# Mutating a nanobody against a Bacteroides protein

The target is a large polyvalent protein-associated domain-containing protein from Bacteroides.

Target sequence, possibly a single domain: MKKEQIDWQAYRKELLSSLSNERLWSLGCPSGENFHLENIADLEDEIAAIDRGDFDMILEKHEEFPELFDDCLLSDSDFPTTISNNPGEN

Starting nanobody, numbered sequentially along the chain: QVQLQESGGGLVAAGGSLRLSCAASGNTSKLGTMGWYRQAPGKERELVASINRRGRSNYADSVKGRFTISRDNAKNTVYLAMASLKPEDTAVYYCAASRLTPGLLISLREDKIEYWGQGTQVTVSS

Computed backbone of the complex, before any changes:
């Protein structure tokens, strides 16, 4: 999976949705045995990595699960275009 | 469409052991966290154990130290090794799974489960 193929803002949006849910659910749990806190930390780490541009951390972390990104792929129209005029190397 | 098929239930004496298996079939590439719920007669269904695609696991307090969940991603199969069984472990055990999402969450909340097995009976005699 190449990092240029991934819509990192779409992926980040899914992380934020999960984080919001985990934060809400953690409010109803005892703090000492609250596995939602572990999920929160993992989600925050990935969001922070995106914000600092460290996409390789996320790709290495999930290298065995490329399908994780299937709903967050850039379309052909999001790539640097090849067909505006007479085509040339851009 | 994913189908979950449990096996390994049965009758066992207190202090004994059983190993449950749950094989997933169908379009399994998008399976996320998998695990086990159980329901004893007259009780609410409760989480027993869950395991994410990376192999991180969580257990109910009542089974910690006695039960071990494991997962073989190549076979799309999750296992529950149950040791030191007690009569209060008697229940129908259900395999459950959610879809894979960003974050690789360990939790297997009932409201996020998309797939349930048919259940397998575990009976622990005193």
């Amino acid at each position: 999976m190449k990092k240029e193929q991934i819509d990192w803002q779409a992926y980040r949006k899914e992380l934020l949705s999960s984080l919001s849910n985990e934060r809400l659910w953690s409010l109803g749990c005892p703090s000492g045995e609250n596995f939602h806190l572990e999920n929160i930390a993992d989600l925050e780490d990935e969001i922070a990595a995106i914000d600092r541009g460290d996409f390789d951390m996320i790709l290495e972390k999930h290298e065995e699960f490329p399908e994780l990104f299937d709903d967050c792929l850039l379309s052909d129209s999001d790539f640097p275009t090849t067909i505006s005029n007479n085509p040339g190397e851009n | 469409q994913v189908q979950l098929q449990e096996s390994g239930g049965g009758l066992v004496a207190a202090g004994g052991s059983l190993r449950l298996s749950c094989a997933a079939s169908g379009n399994t590439s998008k399976l996320g966290t998998m695990g086990w719920y159980r329901q004893a007669p007259g009780k609410e269904r409760e989480l027993v154990a869950s395991i994410n695609r990376r192999g991180r696991s969580n257990y109910a307090d009542s089974v910690k130290g006695r039960f071990t969940i494991s997962r073989d991603n190549a076979k799309n199969t999750v296992y529950l090794a149950m040791a030191s069984l007690k009569p209060e472990d008697t229940a129908v055990y259900y395999c459950a799974a959610s879809r894979l999402t960003p974050g690789l969450l360990i939790s297997l909340r009932e409201d996020k489960i998309e797939y349930w097995g048919q259940g397998t009976q575990v009976t622990v005699s005193s």

All structures and binding effects here are model predictions, so experiments might show something different.

## Mutant 1

Glycine in place of Asp111, in the binder's CDR3, is predicted to impair binding. The aspartate only grazes target Trp25, and the mutant has no reliable pose. So faint a contact hardly explains the loss, though glycine may loosen the loop. The starting design remains the incumbent.

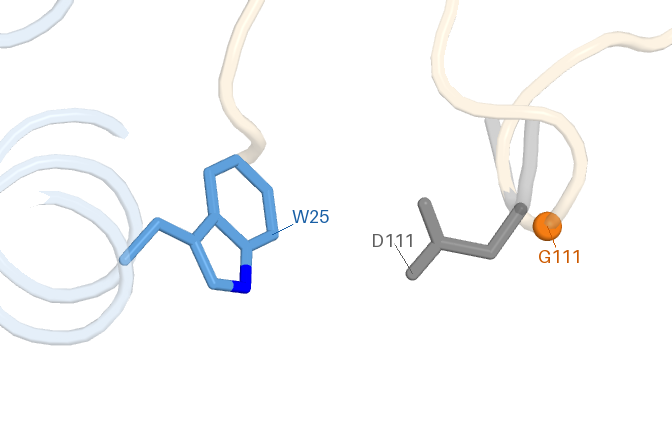
Glycine in place of Asp111, overlaid on the incumbent's pose near target Trp25, with the old residue gray, the new orange and the target blue. Dashes in these pictures mark polar contacts in a single prediction; a bond that most other predictions lack is treated as absent in the text.

## Mutant 2

With isoleucines in place of both Thr101 and Pro102 in CDR3, predicted affinity decreases. Thr101 just brushes target Leu68, while Pro102 rests against the target's helical Tyr11, Glu14 and Leu15. The new contacts are uncertain. Losing the rigid proline ring may matter, but either swap could be responsible.

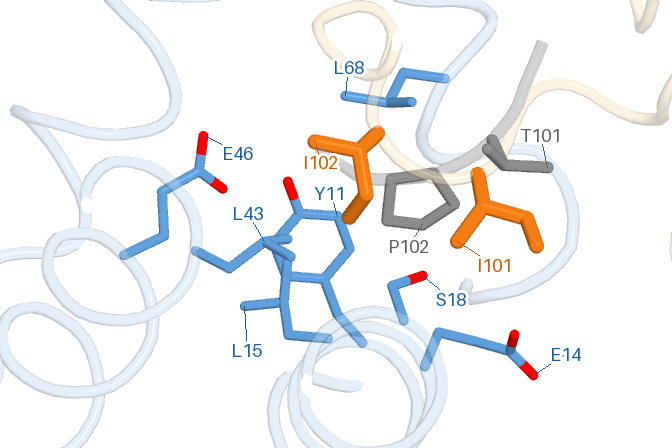
Isoleucines in place of Thr101 and Pro102, with target Tyr11, Glu14, Leu15 and Leu68.

## Mutant 3

Asparagine in place of Ser29 in CDR1, with arginine in place of Ser107 in CDR3, is predicted to be neutral. Ser29 skims target Glu67, while Ser107 lies against target Phe35 and hydrogen-bonds to Asn39. Without a dependable pose, what replaces these contacts is unknown. Neither swap is kept.

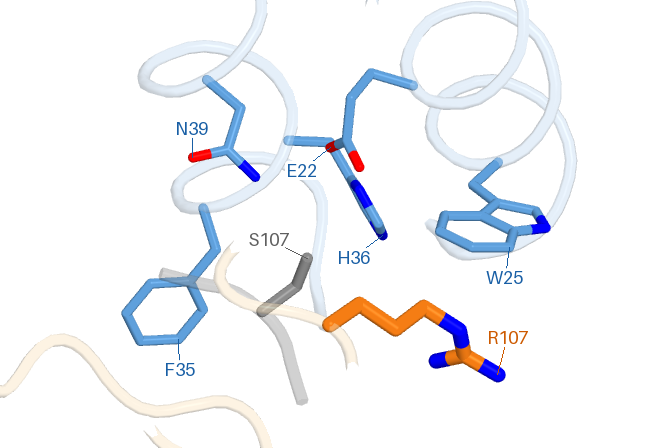
Arginine in place of Ser107, with target Glu22, Trp25, Phe35 and Asn39.

## Mutant 4

Tyrosine in place of Leu105 and valine in place of Ile106, both in CDR3, leave predicted affinity about the same. Leu105 sits against target Glu22, Asn39 and Leu43. Ile106 hydrogen-bonds to target Asn39 through its backbone, which valine could also do, although the mutant's placement is unresolved. The incumbent stays.

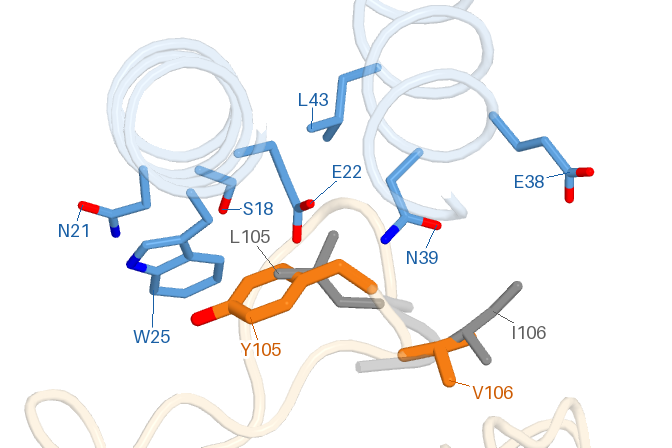
Tyrosine in place of Leu105 and valine in place of Ile106, with target Glu22, Asn39 and Leu43.

## Mutant 5

Phenylalanine in place of Arg109 in CDR3 is computed to make little difference and is not adopted. The arginine leans on target Trp25. An aromatic ring might offer comparable packing, but the modelled pose is too uncertain to show it.

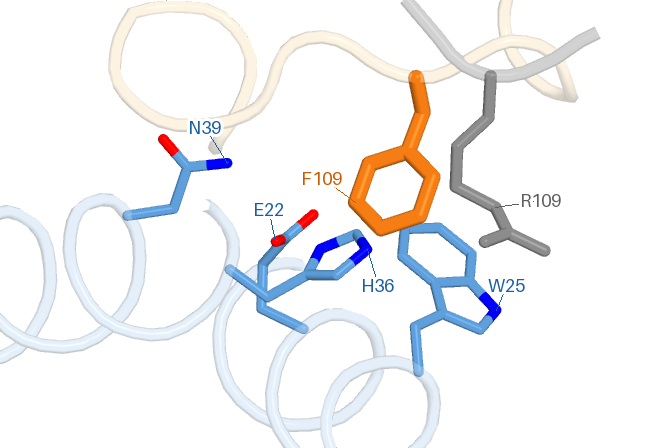
Phenylalanine in place of Arg109, overlaid on the incumbent's pose near target Trp25 and His36.

## Mutant 6

Alanine in place of Ser29 in CDR1, with phenylalanine in place of Leu100 in CDR3, is computed to be unfavorable. Ser29 scarcely reaches the target, whereas Leu100 nestles against its Glu67 and Leu68. The larger ring may fit poorly there, though no trustworthy pose or single swap confirms this.

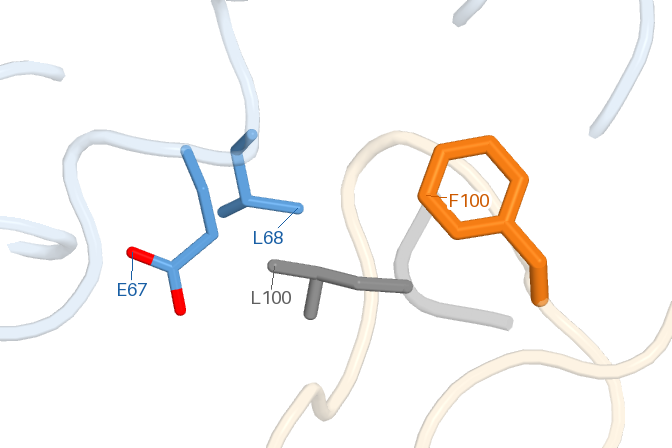
Phenylalanine in place of Leu100, with target Glu67 and Leu68.

## Mutant 7

For valine in place of Pro102 and tyrosine in place of Gly103, the predicted effect is negative. In the incumbent's CDR3, proline lies along a target helix and glycine lightly touches target Tyr11, Leu15 and Leu43. The mutant cannot be placed reliably. Proline and glycine often shape tight turns, which these bulkier residues might distort.

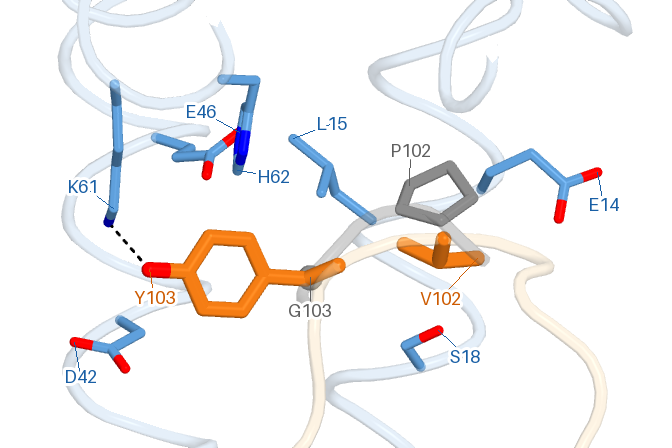
Valine in place of Pro102 and tyrosine in place of Gly103, with target Glu14, Leu15, Ser18 and Asp42.

## Mutant 8

Asparagine in place of Arg54 in CDR2, with glutamate in place of Arg109 in CDR3, is predicted to be neutral. Arg54 lies against target Lys61 and hydrogen-bonds to its backbone and to target His62; the shorter asparagine merely grazes target Phe65. Glu109 still meets target Trp25 despite the reversed charge, while binder Ser107 leaves target Phe35. The contacts do not explain why these losses cost so little. The incumbent is unchanged.

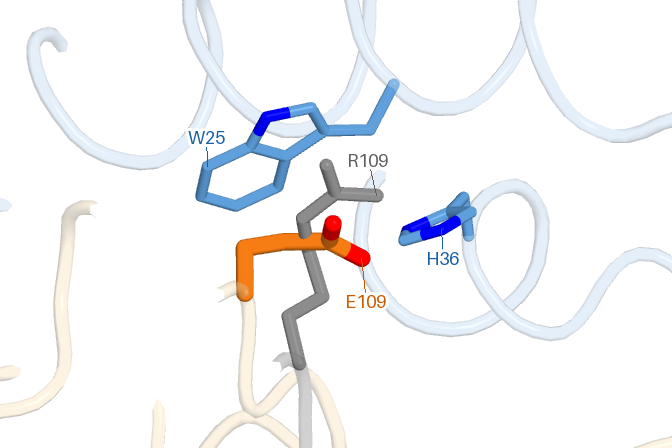
Glutamate in place of Arg109, with target Trp25 and His36.

## Mutant 9

Glutamate in place of Arg54 and tyrosine in place of Arg56, both in CDR2, are predicted to be deleterious. Arg54 hydrogen-bonds to target Lys61 and His62, and Arg56 forms salt bridges with target Glu38 and Asp42. No clear pose emerges, but removing two positive charges and adding a negative one plausibly suits this acidic surface poorly.

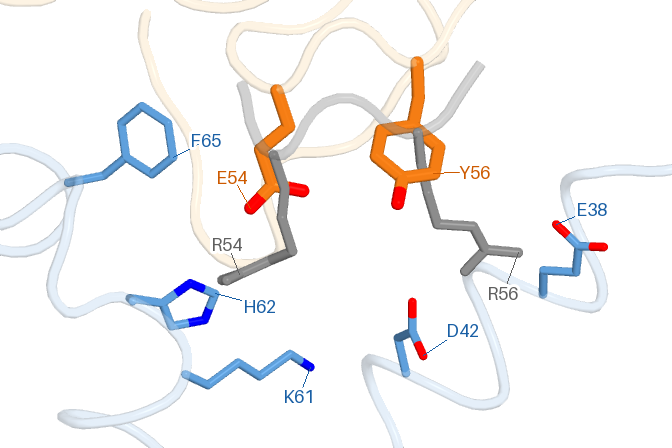
Glutamate in place of Arg54 and tyrosine in place of Arg56, with target Glu38, Asp42, Lys61 and His62.

## Mutant 10

With arginine in place of Leu104 in CDR3, predicted affinity decreases. The leucine tucks against target His62 and Leu68. The arginine's position is uncertain, but this lone swap suggests that a long, charged side chain is a poor substitute at a partly nonpolar patch.

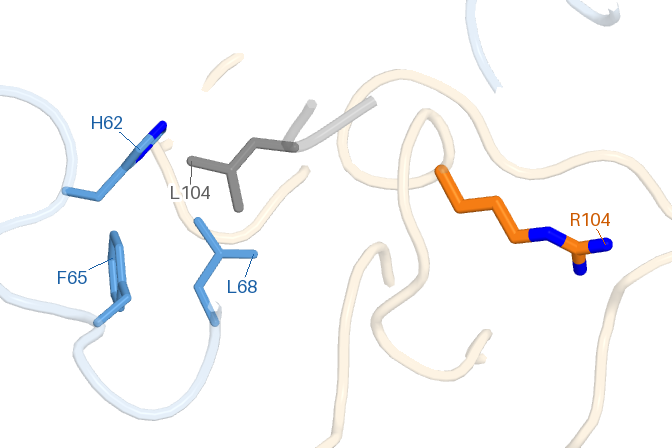
Arginine in place of Leu104, overlaid on the incumbent's pose near target His62, Phe65 and Leu68.

## Mutant 11

Histidine in place of Arg99 and valine in place of Leu104, both in CDR3, are predicted to impair binding. Mostly uncharged, histidine may forfeit the salt bridge to target Asp71, and valine may fall short of target His62 and Leu68. Both ideas are inferences, since the mutant lacks a convincing pose.

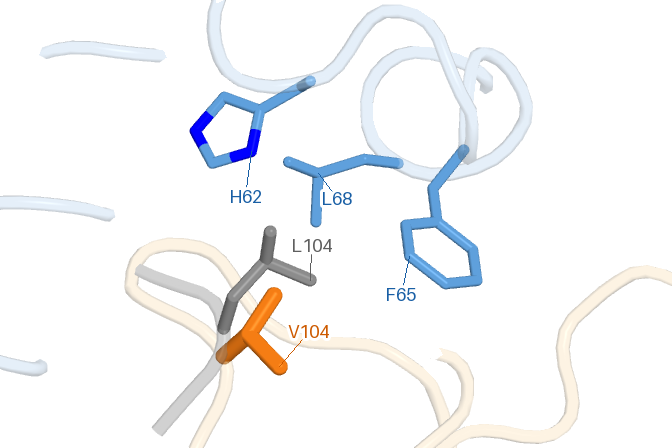
Valine in place of Leu104, with target His62, Phe65 and Leu68.

## Mutant 12

Proline in place of Leu105 in CDR3 is computed to be strongly favorable, and this mutant becomes the incumbent. Leucine presses against target Glu22, Asn39 and Leu43, whereas proline only brushes Ser18, Glu22 and Asn39.

The interface also shifts elsewhere. Binder framework residue Leu47 gains packing against target Trp25, and binder Arg56 against target Phe35 and Glu38. Binder Asn58 and Ser107 lose their packing with target Phe35, and binder Leu104 with target His62. Because proline restricts the backbone, the gain may come from a better loop shape more than from its own contacts.

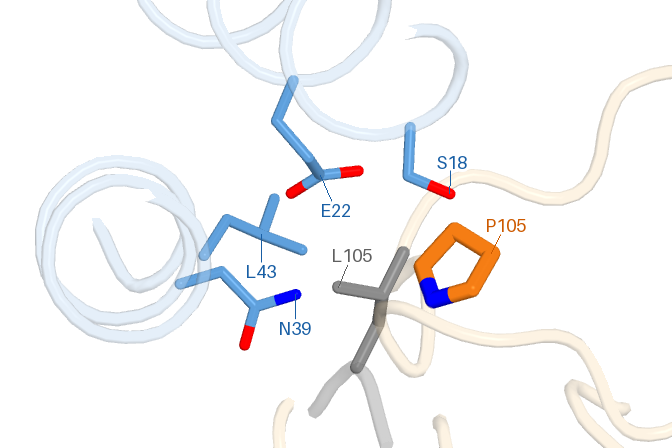
Proline in place of Leu105, with target Ser18, Glu22, Asn39 and Leu43.

## Mutant 13

With methionine in place of Asn58 in CDR2 and tryptophan in place of Pro102 in CDR3, predicted affinity decreases sharply. Asn58 only skims target Trp25, Cys29 and His36. Pro102 fits against target Tyr11 and Glu14, and its backbone hydrogen-bonds to Ser18. Tryptophan could disrupt that fit, although the pose is unresolved and methionine may contribute.

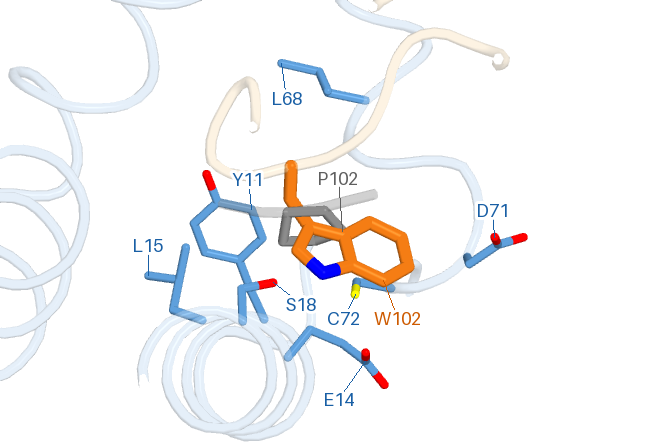
Tryptophan in place of Pro102, with target Tyr11, Glu14, Leu15 and Ser18.

## Mutant 14

Tyrosine in place of Pro102 and asparagine in place of Ser107 are predicted to be strongly deleterious. In the incumbent, Ser107 hydrogen-bonds to target Asn21 and Glu22 and touches Trp25, further along the helical stretch that Pro102 meets. The new contacts are unknown, but larger side chains may unsettle either CDR3 foothold.

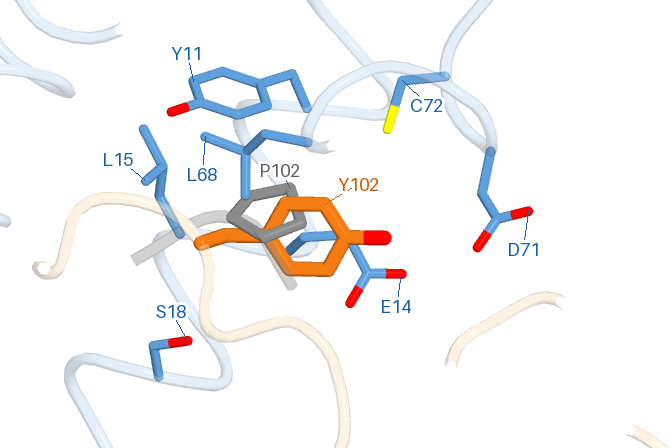
Tyrosine in place of Pro102, with target Tyr11, Glu14, Leu15 and Ser18.

## Mutant 15

For leucine in place of Ser57 in CDR2 and threonine in place of Leu104 in CDR3, the predicted effect is strongly negative. Ser57 grazes target Phe35, and the Leu104 backbone hydrogen-bonds to target Asn39. No reliable pose results. Polar, beta-branched threonine might disturb the loop, consistent with earlier losses when Leu104 is replaced, but its effect is not isolated.

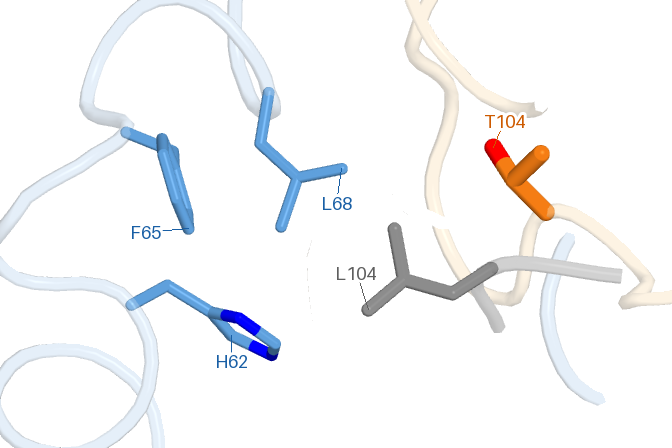
Threonine in place of Leu104, with target His62, Phe65 and Leu68.

## Mutant 16

Valine in place of Ser57 in CDR2 and proline in place of Arg109 in CDR3 are predicted to improve binding, and both join Pro105 in the incumbent. Valine packs against target Phe35, which serine hardly reaches. Proline settles on target Trp25, whereas arginine only brushes target Asn21.

Binder Pro102, Pro105 and Ser107 gain packing with target Leu15, Ser18 and Asn21, respectively, while binder Arg56 leaves target Phe35. Each swap sets a compact nonpolar group against an aromatic ring, so either could supply the benefit.

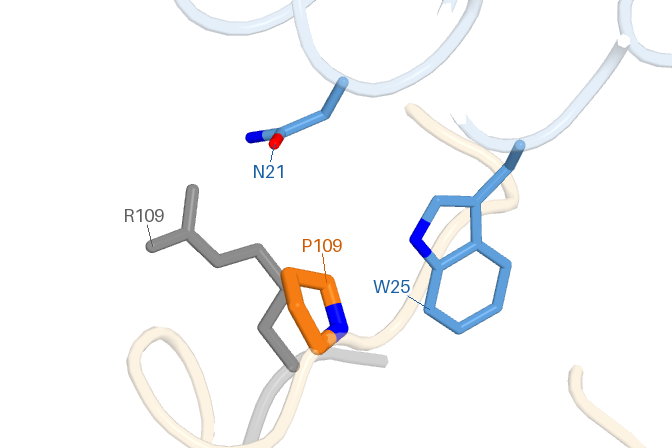
Proline in place of Arg109, with target Asn21 and Trp25.

## Mutant 17

With serine in place of Asn52 and alanine in place of Arg53, both in CDR2, predicted affinity increases, and the pair is carried forward. Ser52 gives up a faint contact with target Asn39. Ala53 still meets target Phe65 but loses arginine's salt bridge to Glu67.

Binder Ser29 now rests on target Glu67 and binder Leu100 on target Phe65, while binder Lys30 loses packing with target Asp70. Smaller side chains may let neighboring loops settle, although neither swap can be credited alone.

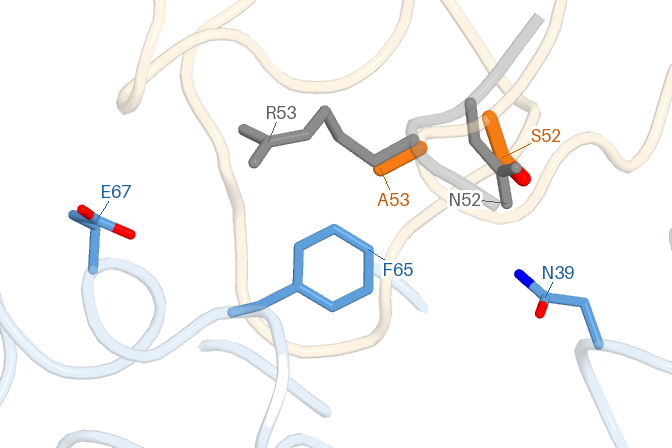
Serine in place of Asn52 and alanine in place of Arg53, with target Asn39, Phe65 and Glu67.

## Mutant 18

Leucine in place of Ala53 in CDR2 is predicted to be neutral, so alanine stays. Both side chains contact target Phe65. Binder Leu100 loses its packing with that ring while binder Asn58 gains packing with target Trp25, suggesting that the extra bulk simply trades contacts.

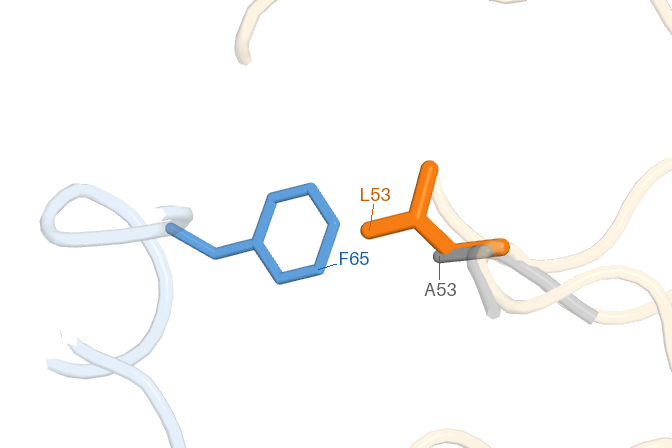
Leucine in place of Ala53, with target Phe65.

## Mutant 19

Aspartate in place of Ser50 in CDR2, with arginine in place of Pro102 in CDR3, is computed to be highly unfavorable. Ser50 lightly touches target Trp25, while Pro102 lies against target Tyr11, Glu14 and Leu15, with a backbone hydrogen bond to Ser18. The mutant's placement is uncertain. Losing proline is again a plausible cause, though the added aspartate may also hurt.

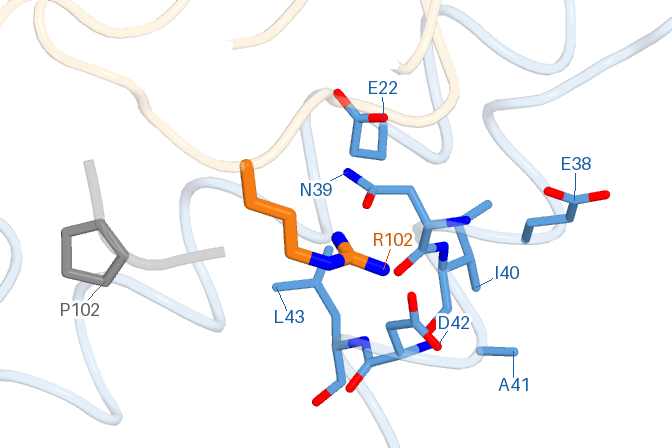
Arginine in place of Pro102, overlaid on the incumbent's pose, with target Glu22, Glu38, Asn39 and Asp42.

## The resulting design

The best design is mutant 17, which carries Ser52, Ala53, Val57, Pro105 and Pro109. Its interface is confidently modelled, and it is predicted to bind far better than the starting nanobody.

Final sequence: QVQLQESGGGLVAAGGSLRLSCAASGNTSKLGTMGWYRQAPGKERELVASISARGRVNYADSVKGRFTISRDNAKNTVYLAMASLKPEDTAVYYCAASRLTPGLPISLPEDKIEYWGQGTQVTVSS

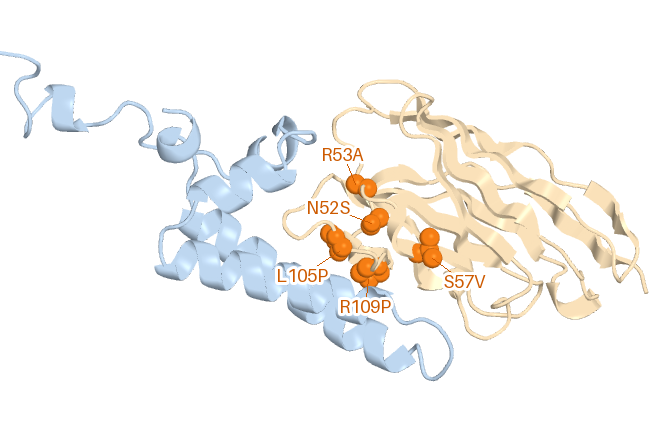
The whole final complex, with the target pale blue, the binder pale orange and side chains that differ from the start as orange spheres.

## What this target wants from a binder

The predictions favor a compact, proline-rich CDR3 lying against the target's helices. Pro105 gives the clearest gain, Pro102 covers target Tyr11, Glu14 and Leu15, and Leu100 and Leu104 meet target Phe65 and Leu68. The backbones of binder Gly103 and Leu104 hydrogen-bond to target Asn39, and that of Ile106 to target Glu22, while the small, polar Ser107 engages target Asn21 and Glu22.

Around this loop, the favored design sets modest nonpolar side chains on the target's aromatic rings: Ala53 on Phe65, Val57 on Phe35, and Leu47 and Pro109 on Trp25. Its basic residues pair with the target's acids: Arg56 with Glu38 and Asp42, Arg99 with Asp71, Lys30 with Asp70, and the apparently more replaceable Arg54 with Glu64. Arginine appears dispensable at binder positions 53 and 109.

The predictions disfavor arginine at binder position 104 and glycine at 111. On the weaker evidence of paired swaps, they also discourage replacing Pro102, shortening Leu104, or removing the positive charges at 54 and 56 together.